The target is the protein component of bacterial ribonuclease P, the enzyme that trims the 5′ leader from precursor tRNA. Its binding site spans helices, strands and loops, mixing hydrophobic surface with basic side chains.

Target sequence: MQSRHRLTGSKRFSQIHVEGSSAANRLLVIRYLANGSDCSRFGFLVSKRIGNAVVRNRVKRRLREAVRLNPVKEGWDALFIARRGAETAGFQELKDATDNLLRRADLVDTRPQPTGPGQTVDQPASRDSTDVPTDGFA

The binder is a nanobody, starting as: QWQLVESGGGLVQAGGSLRLSCTASGFTSGFYLRGWYRQTAGNEREWVAFILDDGKTDYADSVKGRFTISRDNAKNTVYLQMNSLKPEDTAVYYCAAFNFDTLETSWGQGTPVTVSS

Predicted complex (target, then binder):
Amino acid sequence: MQSRHRLTGSKRFSQIHVEGSSAANRLLVIRYLANGSDCSRFGFLVSKRIGNAVVRNRVKRRLREAVRLNPVKEGWDALFIARRGAETAGFQELKDATDNLLRRADLVDTRPQPTGPGQTVDQPASRDSTDVPTDGFA
Amino acid sequence: QWQLVESGGGLVQAGGSLRLSCTASGFTSGFYLRGWYRQTAGNEREWVAFILDDGKTDYADSVKGRFTISRDNAKNTVYLQMNSLKPEDTAVYYCAAFNFDTLETSWGQGTPVTVSS
């Protein structure tokens, strides 16, 4: 996911928690807030209660991939927070949990896909995944 | 049932220091974001600092290098050490806590801080 699609900044992080909406399931919490731009940004909080740095980075990477596999609406800031159990969940469980929250938050773009003659829909296009270990929430 | 109580506000001269405290009673188990916010008359509350239960902290640019957030988990207390205070730091200071497991947010009642020239 390109860097422009990354949620950064502790001011915005704090604003999402004060003003944002939320949903939760067994594995994840989502907090989300409209950002007034043409681009959605995603952050991933995996606290030290989840595990060591290797475990946390793996969970973040899997959540980032799960979001990338969805046709998400633009114009939103969203933060996914891992709950206990996310570290032992399989990827399909994390993806199902992610998909569940994106739908409940109404962040899935459901616009019909145009069907061209003799073409298959090639989405998502191959995008750079920026899997860089950073601070404890992005 | 849990409540946040701030203390430590007051009147101080510019260049002085105060330490605010925020004590939680009846905390449920969970992972918390705790923080400090401030509000001047006629304005929205502005974020000042946060601390996560795993120790991560950050600060608004206007207070970096002057303010320090810390915690004492045995006392269920979060502190804001405010040094080199300026008249612009005059505000009502609120603590807040967000429980990521229950999605609950709680606010304290506020403690006034006045920094005189």

Residues are numbered sequentially along each chain, not by an antibody scheme. All structures and effects on binding are computational predictions, not measurements. Each candidate edits the reference, the best binder so far, and its edits carry forward only if it becomes the new reference.

Binder F31 in CDR1 rests against target S47 and R49, and binder F98 in CDR3 against target H17 and R31. Does F31E+F98Y weaken binding?

Yes, predicted binding is far weaker. No reliable pose emerges, so contacts cannot explain the loss, and either edit could be responsible.

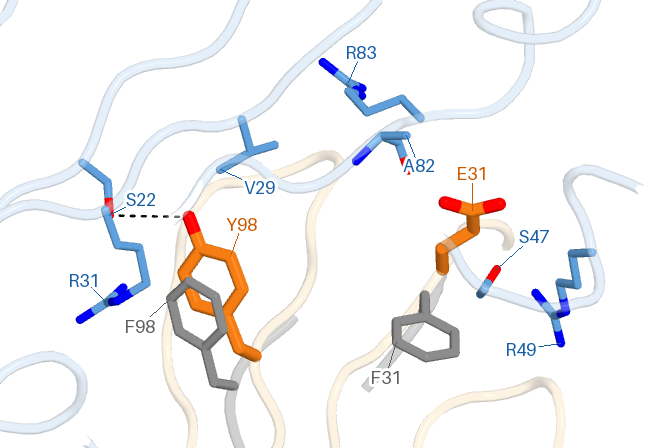
F31E and F98Y near target R31, S47 and R49, with old side chains gray, new ones orange and target residues blue. These views use one predicted model apiece and draw its polar contacts as dashes; some don't hold up in repeat predictions, and the text doesn't count them.

In CDR2, F50 touches target S10 and F13, D54 touches target K48, and K56 touches target F137. What is the effect of F50W+D54Q+K56F?

It is unfavourable: modelled binding suffers. All three new residues find contacts, including a hydrogen bond from W50 to target S10, but binder Y37 replaces W47 in bonding to target S14. Removing an acid beside target K48 may outweigh the added packing.

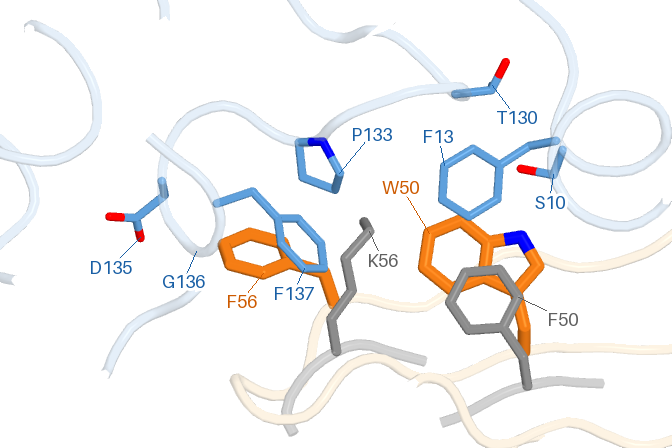
F50W and K56F near target S10, F13, P133 and F137.

Binder F98 lies against target H17 and R31, while D101 forms salt bridges with target R49 and R83. How does F98Q+D101K compare with the reference?

It is predicted to bind far more weakly, with no dependable placement. Losing the aromatic ring is a plausible cause, though the charge reversal is not tested separately.

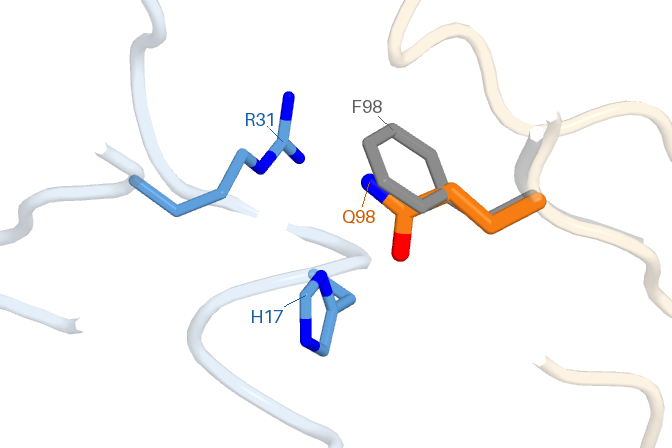
F98Q laid onto the reference pose, beside target H17 and R31.

Binder L33 meets target F13 and H17, F50 meets target S10 and F13, and D101 pairs with target R49 and R83. Would L33Y+F50V+D101E hold the target more firmly?

No, less firmly in the prediction. The binder shifts, Y33 keeps only target H17, and V50 and E101 make no lasting contact. Valine may be too short to replace the ring against target F13.

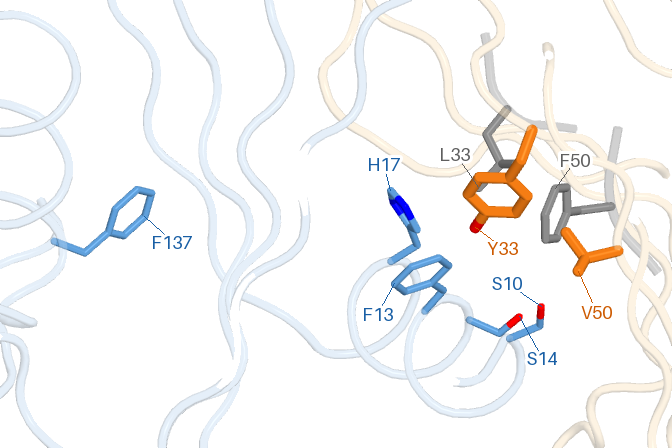
L33Y and F50V near target S10, F13 and H17.

Binder K56 leans on target F137. How does K56R affect recognition?

Predicted recognition improves, and this candidate becomes the reference. R56 hydrogen-bonds to the backbone of target V46 and G136 and lies along target K48. Arginine's branched tip offers several hydrogen-bond donors, which probably suit the backbone carbonyls of these loops.

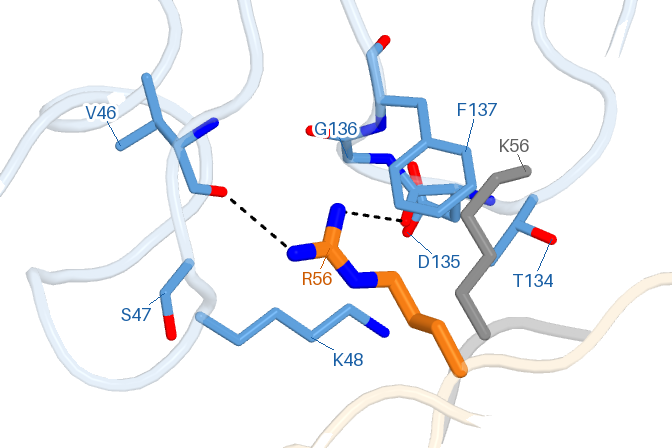
K56R near target V46, K48, G136 and F137.

Binder L33 now rests on target F13, while T57 in CDR2 has no stable contact. If built, would L33V+T57S beat the reference?

Most likely yes, by the prediction, and both edits join K56R in the new reference. V33 only grazes target F13 and H17, and S57 brushes target T134. These faint contacts do not explain the gain, although smaller side chains may let their neighbours settle.

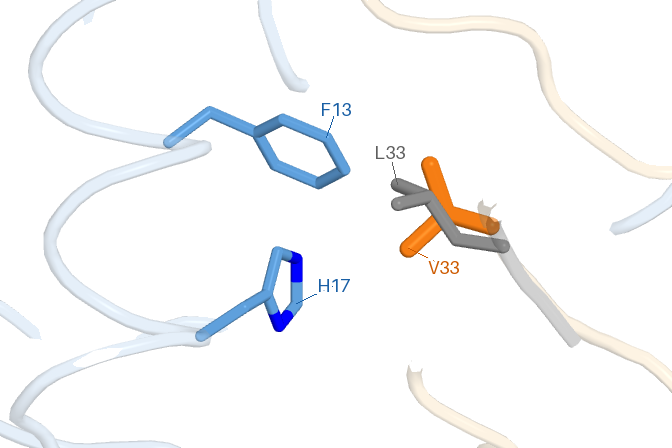
L33V beside target F13 and H17.

Binder F31 now sits against target L45, V46, S47 and I81, and D58 in CDR2 hydrogen-bonds to target S10. Does F31I+D58G make a weaker binder?

Yes, it is computed to be weaker. I31 meets target S47, I50 and R83, while G58 hardly reaches target S10. The missing hydrogen bond is a likely contributor.

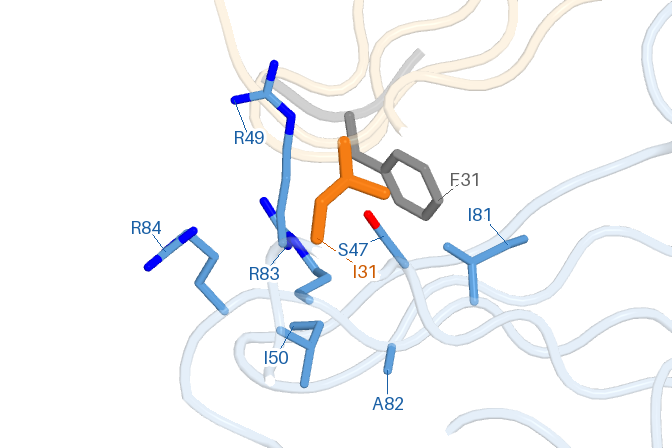
F31I near target S47, I50 and R83.

Binder F50 contacts target S10, F13, T134 and F137, and L103 in CDR3 contacts target S22 and V29. What does F50Y+L103Y do to binding?

Predicted binding suffers greatly. Y50 hydrogen-bonds to target S10 and Y103 makes a backbone hydrogen bond with target S22, but the pose moves and CDR1 loses contacts around target L45, S47 and R49. The larger side chains may not fit the original arrangement.

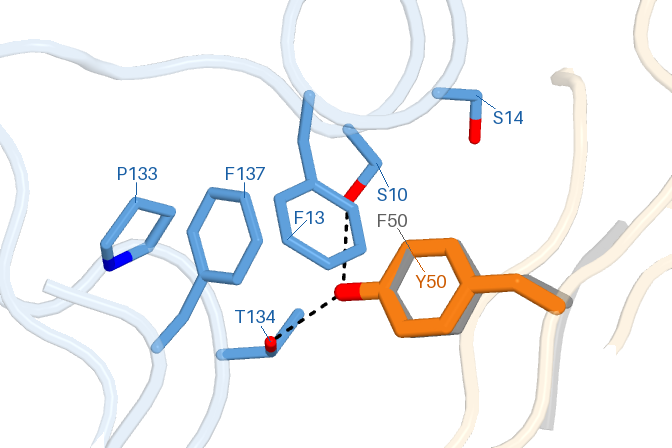
F50Y near target S10, F13, T134 and F137.

Binder D54 lies against target K48 and hydrogen-bonds to its backbone. How does D54K bind compared with the reference?

Far more weakly, according to the prediction, which finds no convincing pose. Lysine cannot accept a hydrogen bond as aspartate does, and target K48 and R49 probably repel it.

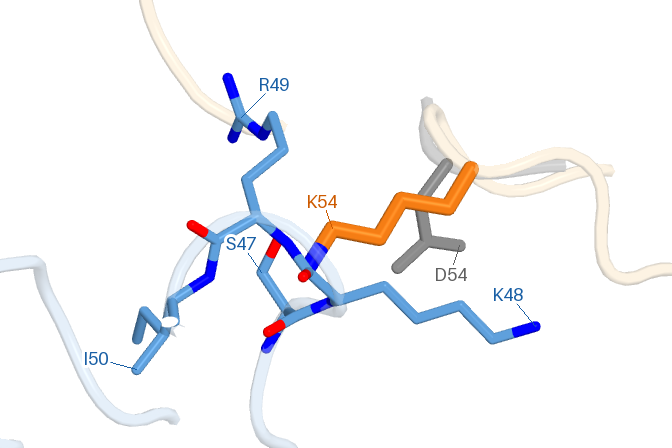
D54K laid onto the reference pose, near target K48 and R49.

Would D54Y, replacing that same aspartate at target K48, give a firmer hold?

No, the expected hold is much less firm. Y54 touches target S47 and K48, but the backbone hydrogen bond disappears, as does the salt bridge from binder D53 to target R49. Aromatic packing appears a poor substitute for these polar interactions.

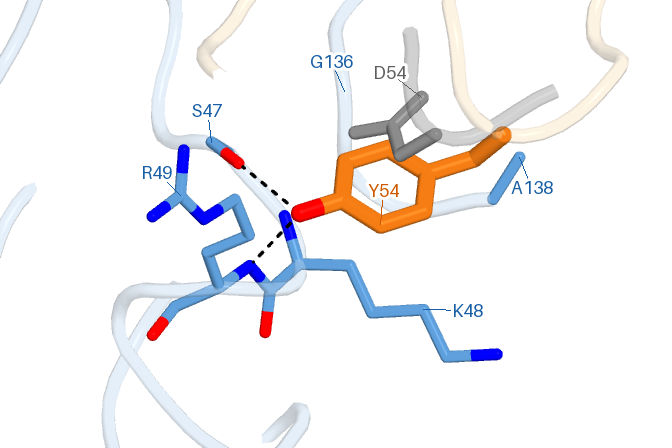
D54Y near target S47, K48 and R49.

How does recognition respond to D54P, again at the residue bonded to the backbone of target K48?

Modelled recognition suffers badly, and the binder's placement is uncertain. Proline may distort CDR2, but the simplest reading of all three single edits is that aspartate's charge and hydrogen bond matter here.

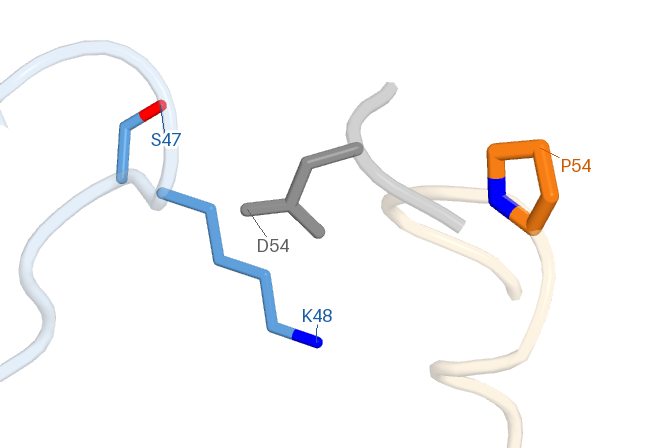
D54P laid onto the reference pose, beside target S47 and K48.

Binder V33 skims target F13 and H17, R56 bonds to the backbone of target V46, and L103 covers target S22 and V29. Would V33S+R56Q+L103N outdo the reference?

Probably not; it is predicted to fall far short, without a trustworthy pose. Two hydrophobic side chains turn polar as the arginine is removed, and any of these losses could contribute.

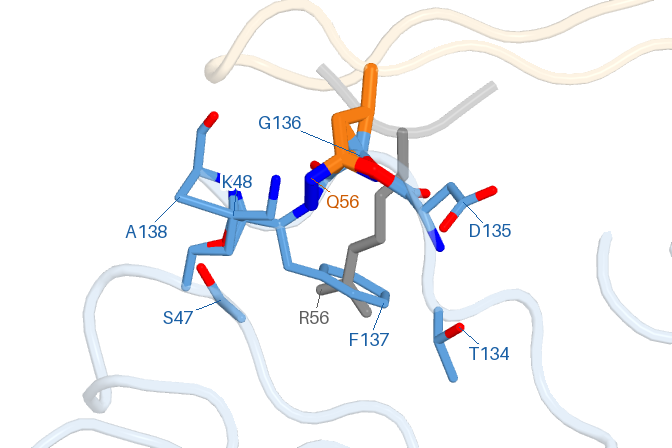
R56Q near target S47, K48, G136 and F137.

Binder Y32 in CDR1 has no regular partner. In CDR3, F100 nestles against target H17, L45 and I81, and D101 forms a salt bridge with target R83. Does Y32F+F100T+D101R weaken binding?

No, predicted binding is stronger, and all three edits enter the reference. F32 takes over target H17, L45 and I81, T100 just brushes target V29 and R83, and R101 has no persistent contact. Binder L52 also gains target F13, and D53 hydrogen-bonds to target S47. The smaller threonine seemingly leaves room for another loop's ring to fill the same largely hydrophobic patch, though no single edit can be credited.

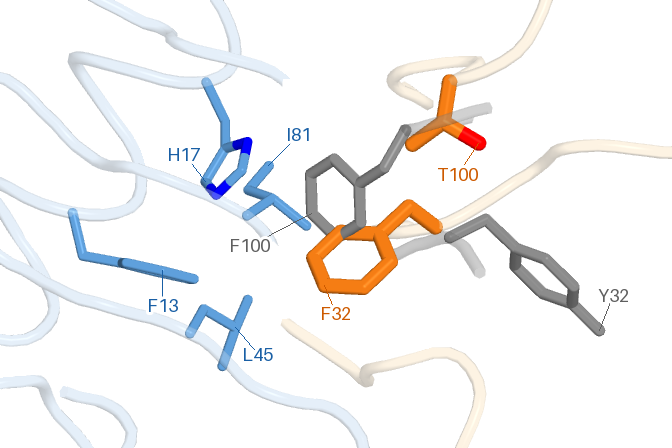
Y32F and F100T near target H17, L45 and I81.

Binder V33 now touches target H17, while R56 bonds to the backbone of target V46 and lies close to the likewise positive target K48. What is the effect of V33L+R56Y?

It is strongly unfavourable in the prediction. L33 reaches target F13 and H17, but Y56 only grazes target S10 and P133, and binder D53 and D54 lose their hydrogen bonds. Arginine may help hold CDR2 in place despite the nearby like charge.

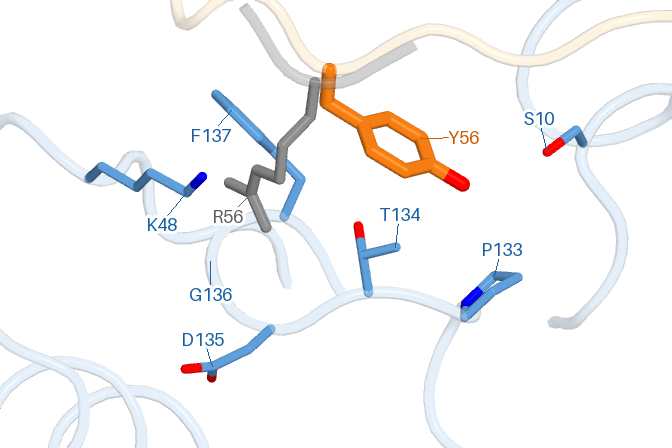
R56Y near target S10, K48 and P133.

Binder D53 bonds to target S47 and pairs with target R49, R56 bonds to target V46, and D58 to target S10. How does D53N+R56H+D58S compare with the reference?

Its computed binding is much weaker, and no pose is well supported. The replacements are all polar, which suggests that charge or reach matters somewhere in this group.

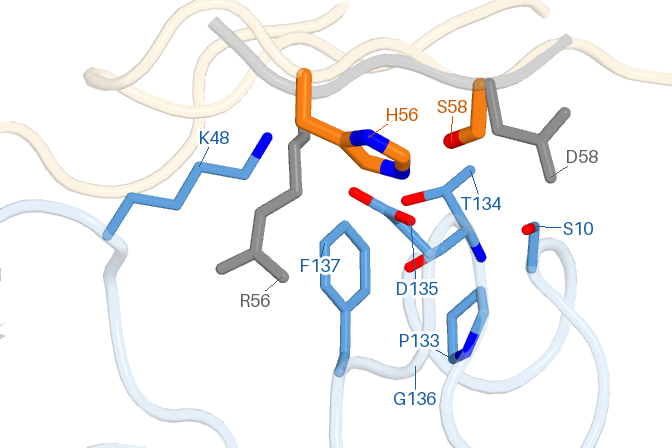
R56H and D58S laid onto the reference pose, near target S10, K48 and F137.

Binder F98 rests on target H17 and R31. T105, also in CDR3, hydrogen-bonds to both and touches target V18. Would F98Q+T105W grip more firmly?

No, the predicted grip is far looser, with no clear docking position. Removing the ring or crowding threonine's small polar site could each be to blame.

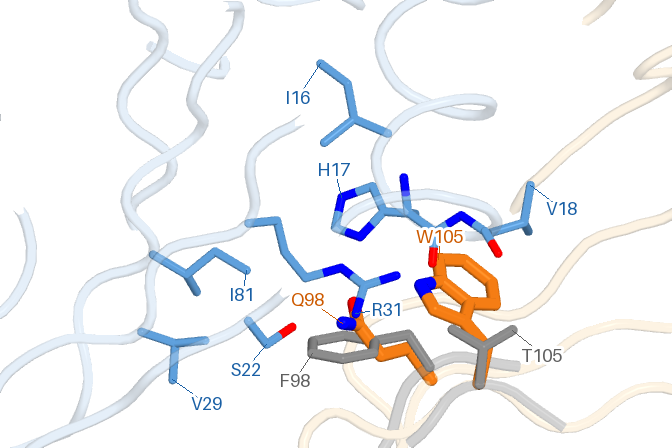
F98Q and T105W laid onto the reference pose, near target H17, V18 and R31.

Binder D53 engages target S47 and R49, and F98 lies against target H17 and R31. How does D53E+F98N affect recognition?

Predicted recognition drops sharply, leaving no reliable pose. Every candidate that edits F98 ends this way, which points to a need for phenylalanine, although each carries a second edit.

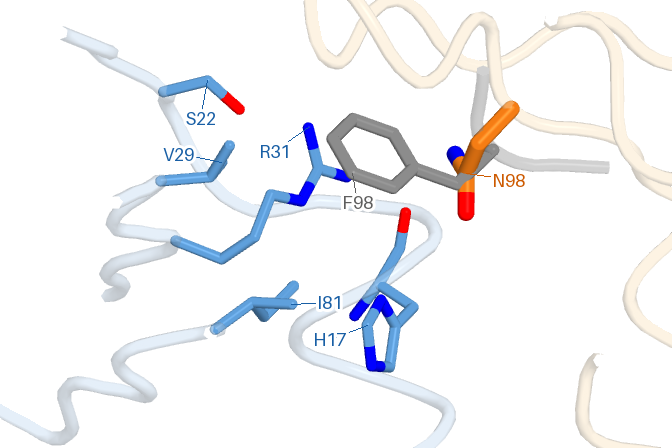
F98N laid onto the reference pose, near target H17, V29 and R31.

Binder D58 touches target S10 and hydrogen-bonds to it. Would D58G alone beat the reference?

Probably not; it is expected to fall short. G58 has no sustained contact, so the lost bond, perhaps with added backbone flexibility, is the likely cost. This edit may also account for some of the decline with F31I+D58G.

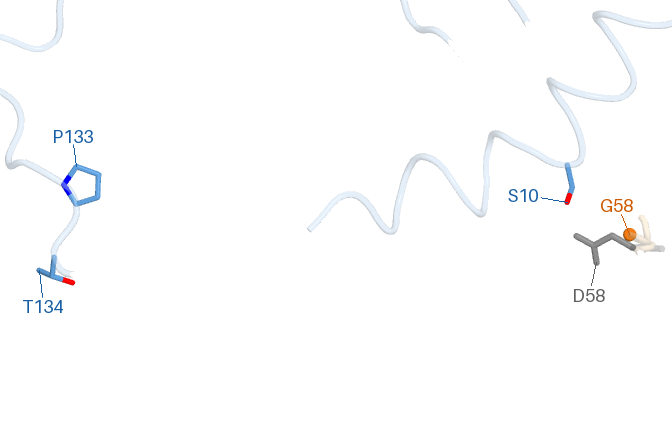
D58G near target S10, P133 and T134.

The best design overall carries Y32F+L33V+K56R+T57S+F100T+D101R. It is predicted to bind far better than the starting nanobody, with a confidently modelled interface.

Its sequence: QWQLVESGGGLVQAGGSLRLSCTASGFTSGFFVRGWYRQTAGNEREWVAFILDDGRSDYADSVKGRFTISRDNAKNTVYLQMNSLKPEDTAVYYCAAFNTRTLETSWGQGTPVTVSS

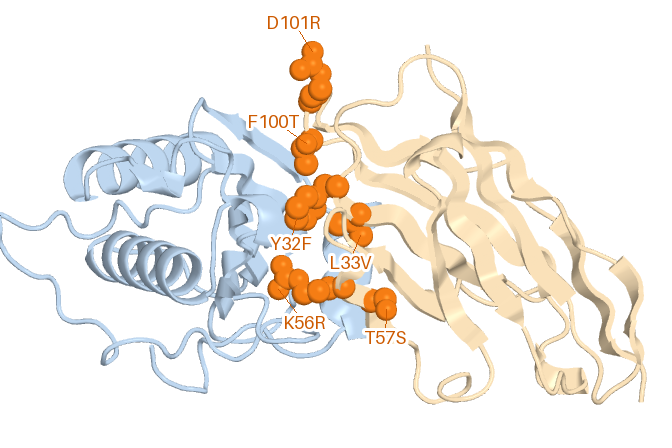
The whole final complex, with the target pale blue, the binder pale orange and side chains that differ from the start as orange spheres.

Against this target, the predictions favour a polar CDR2 facing target V46 to R49. That means aspartate at binder position 54, arginine at 56 to reach the target backbone, and probably aspartate at 53, with another aspartate at 58 for target S10. Single edits support the choices at 54, 56 and 58; the rest is inferred from combined edits and contacts.

They also favour hydrophobic cover for the helices and strands: binder F50 on target F13, F98 on target H17 and R31, and L103 on target S22 to A24 and V29. Target H17, L45 and I81 take a phenylalanine, supplied in the best design by binder F32 alongside the small V33 and T100. Binder T105 adds hydrogen bonds, and framework Y37, W47 and W107, never edited, line the helical surface from target S10 to V18.

The predictions argue against replacing binder D54, R56 or F98, trimming D58 to glycine, or changing the size of the side chains at 50 and 103. New contacts are of little apparent use when they displace the existing hydrogen bonds or shift the pose.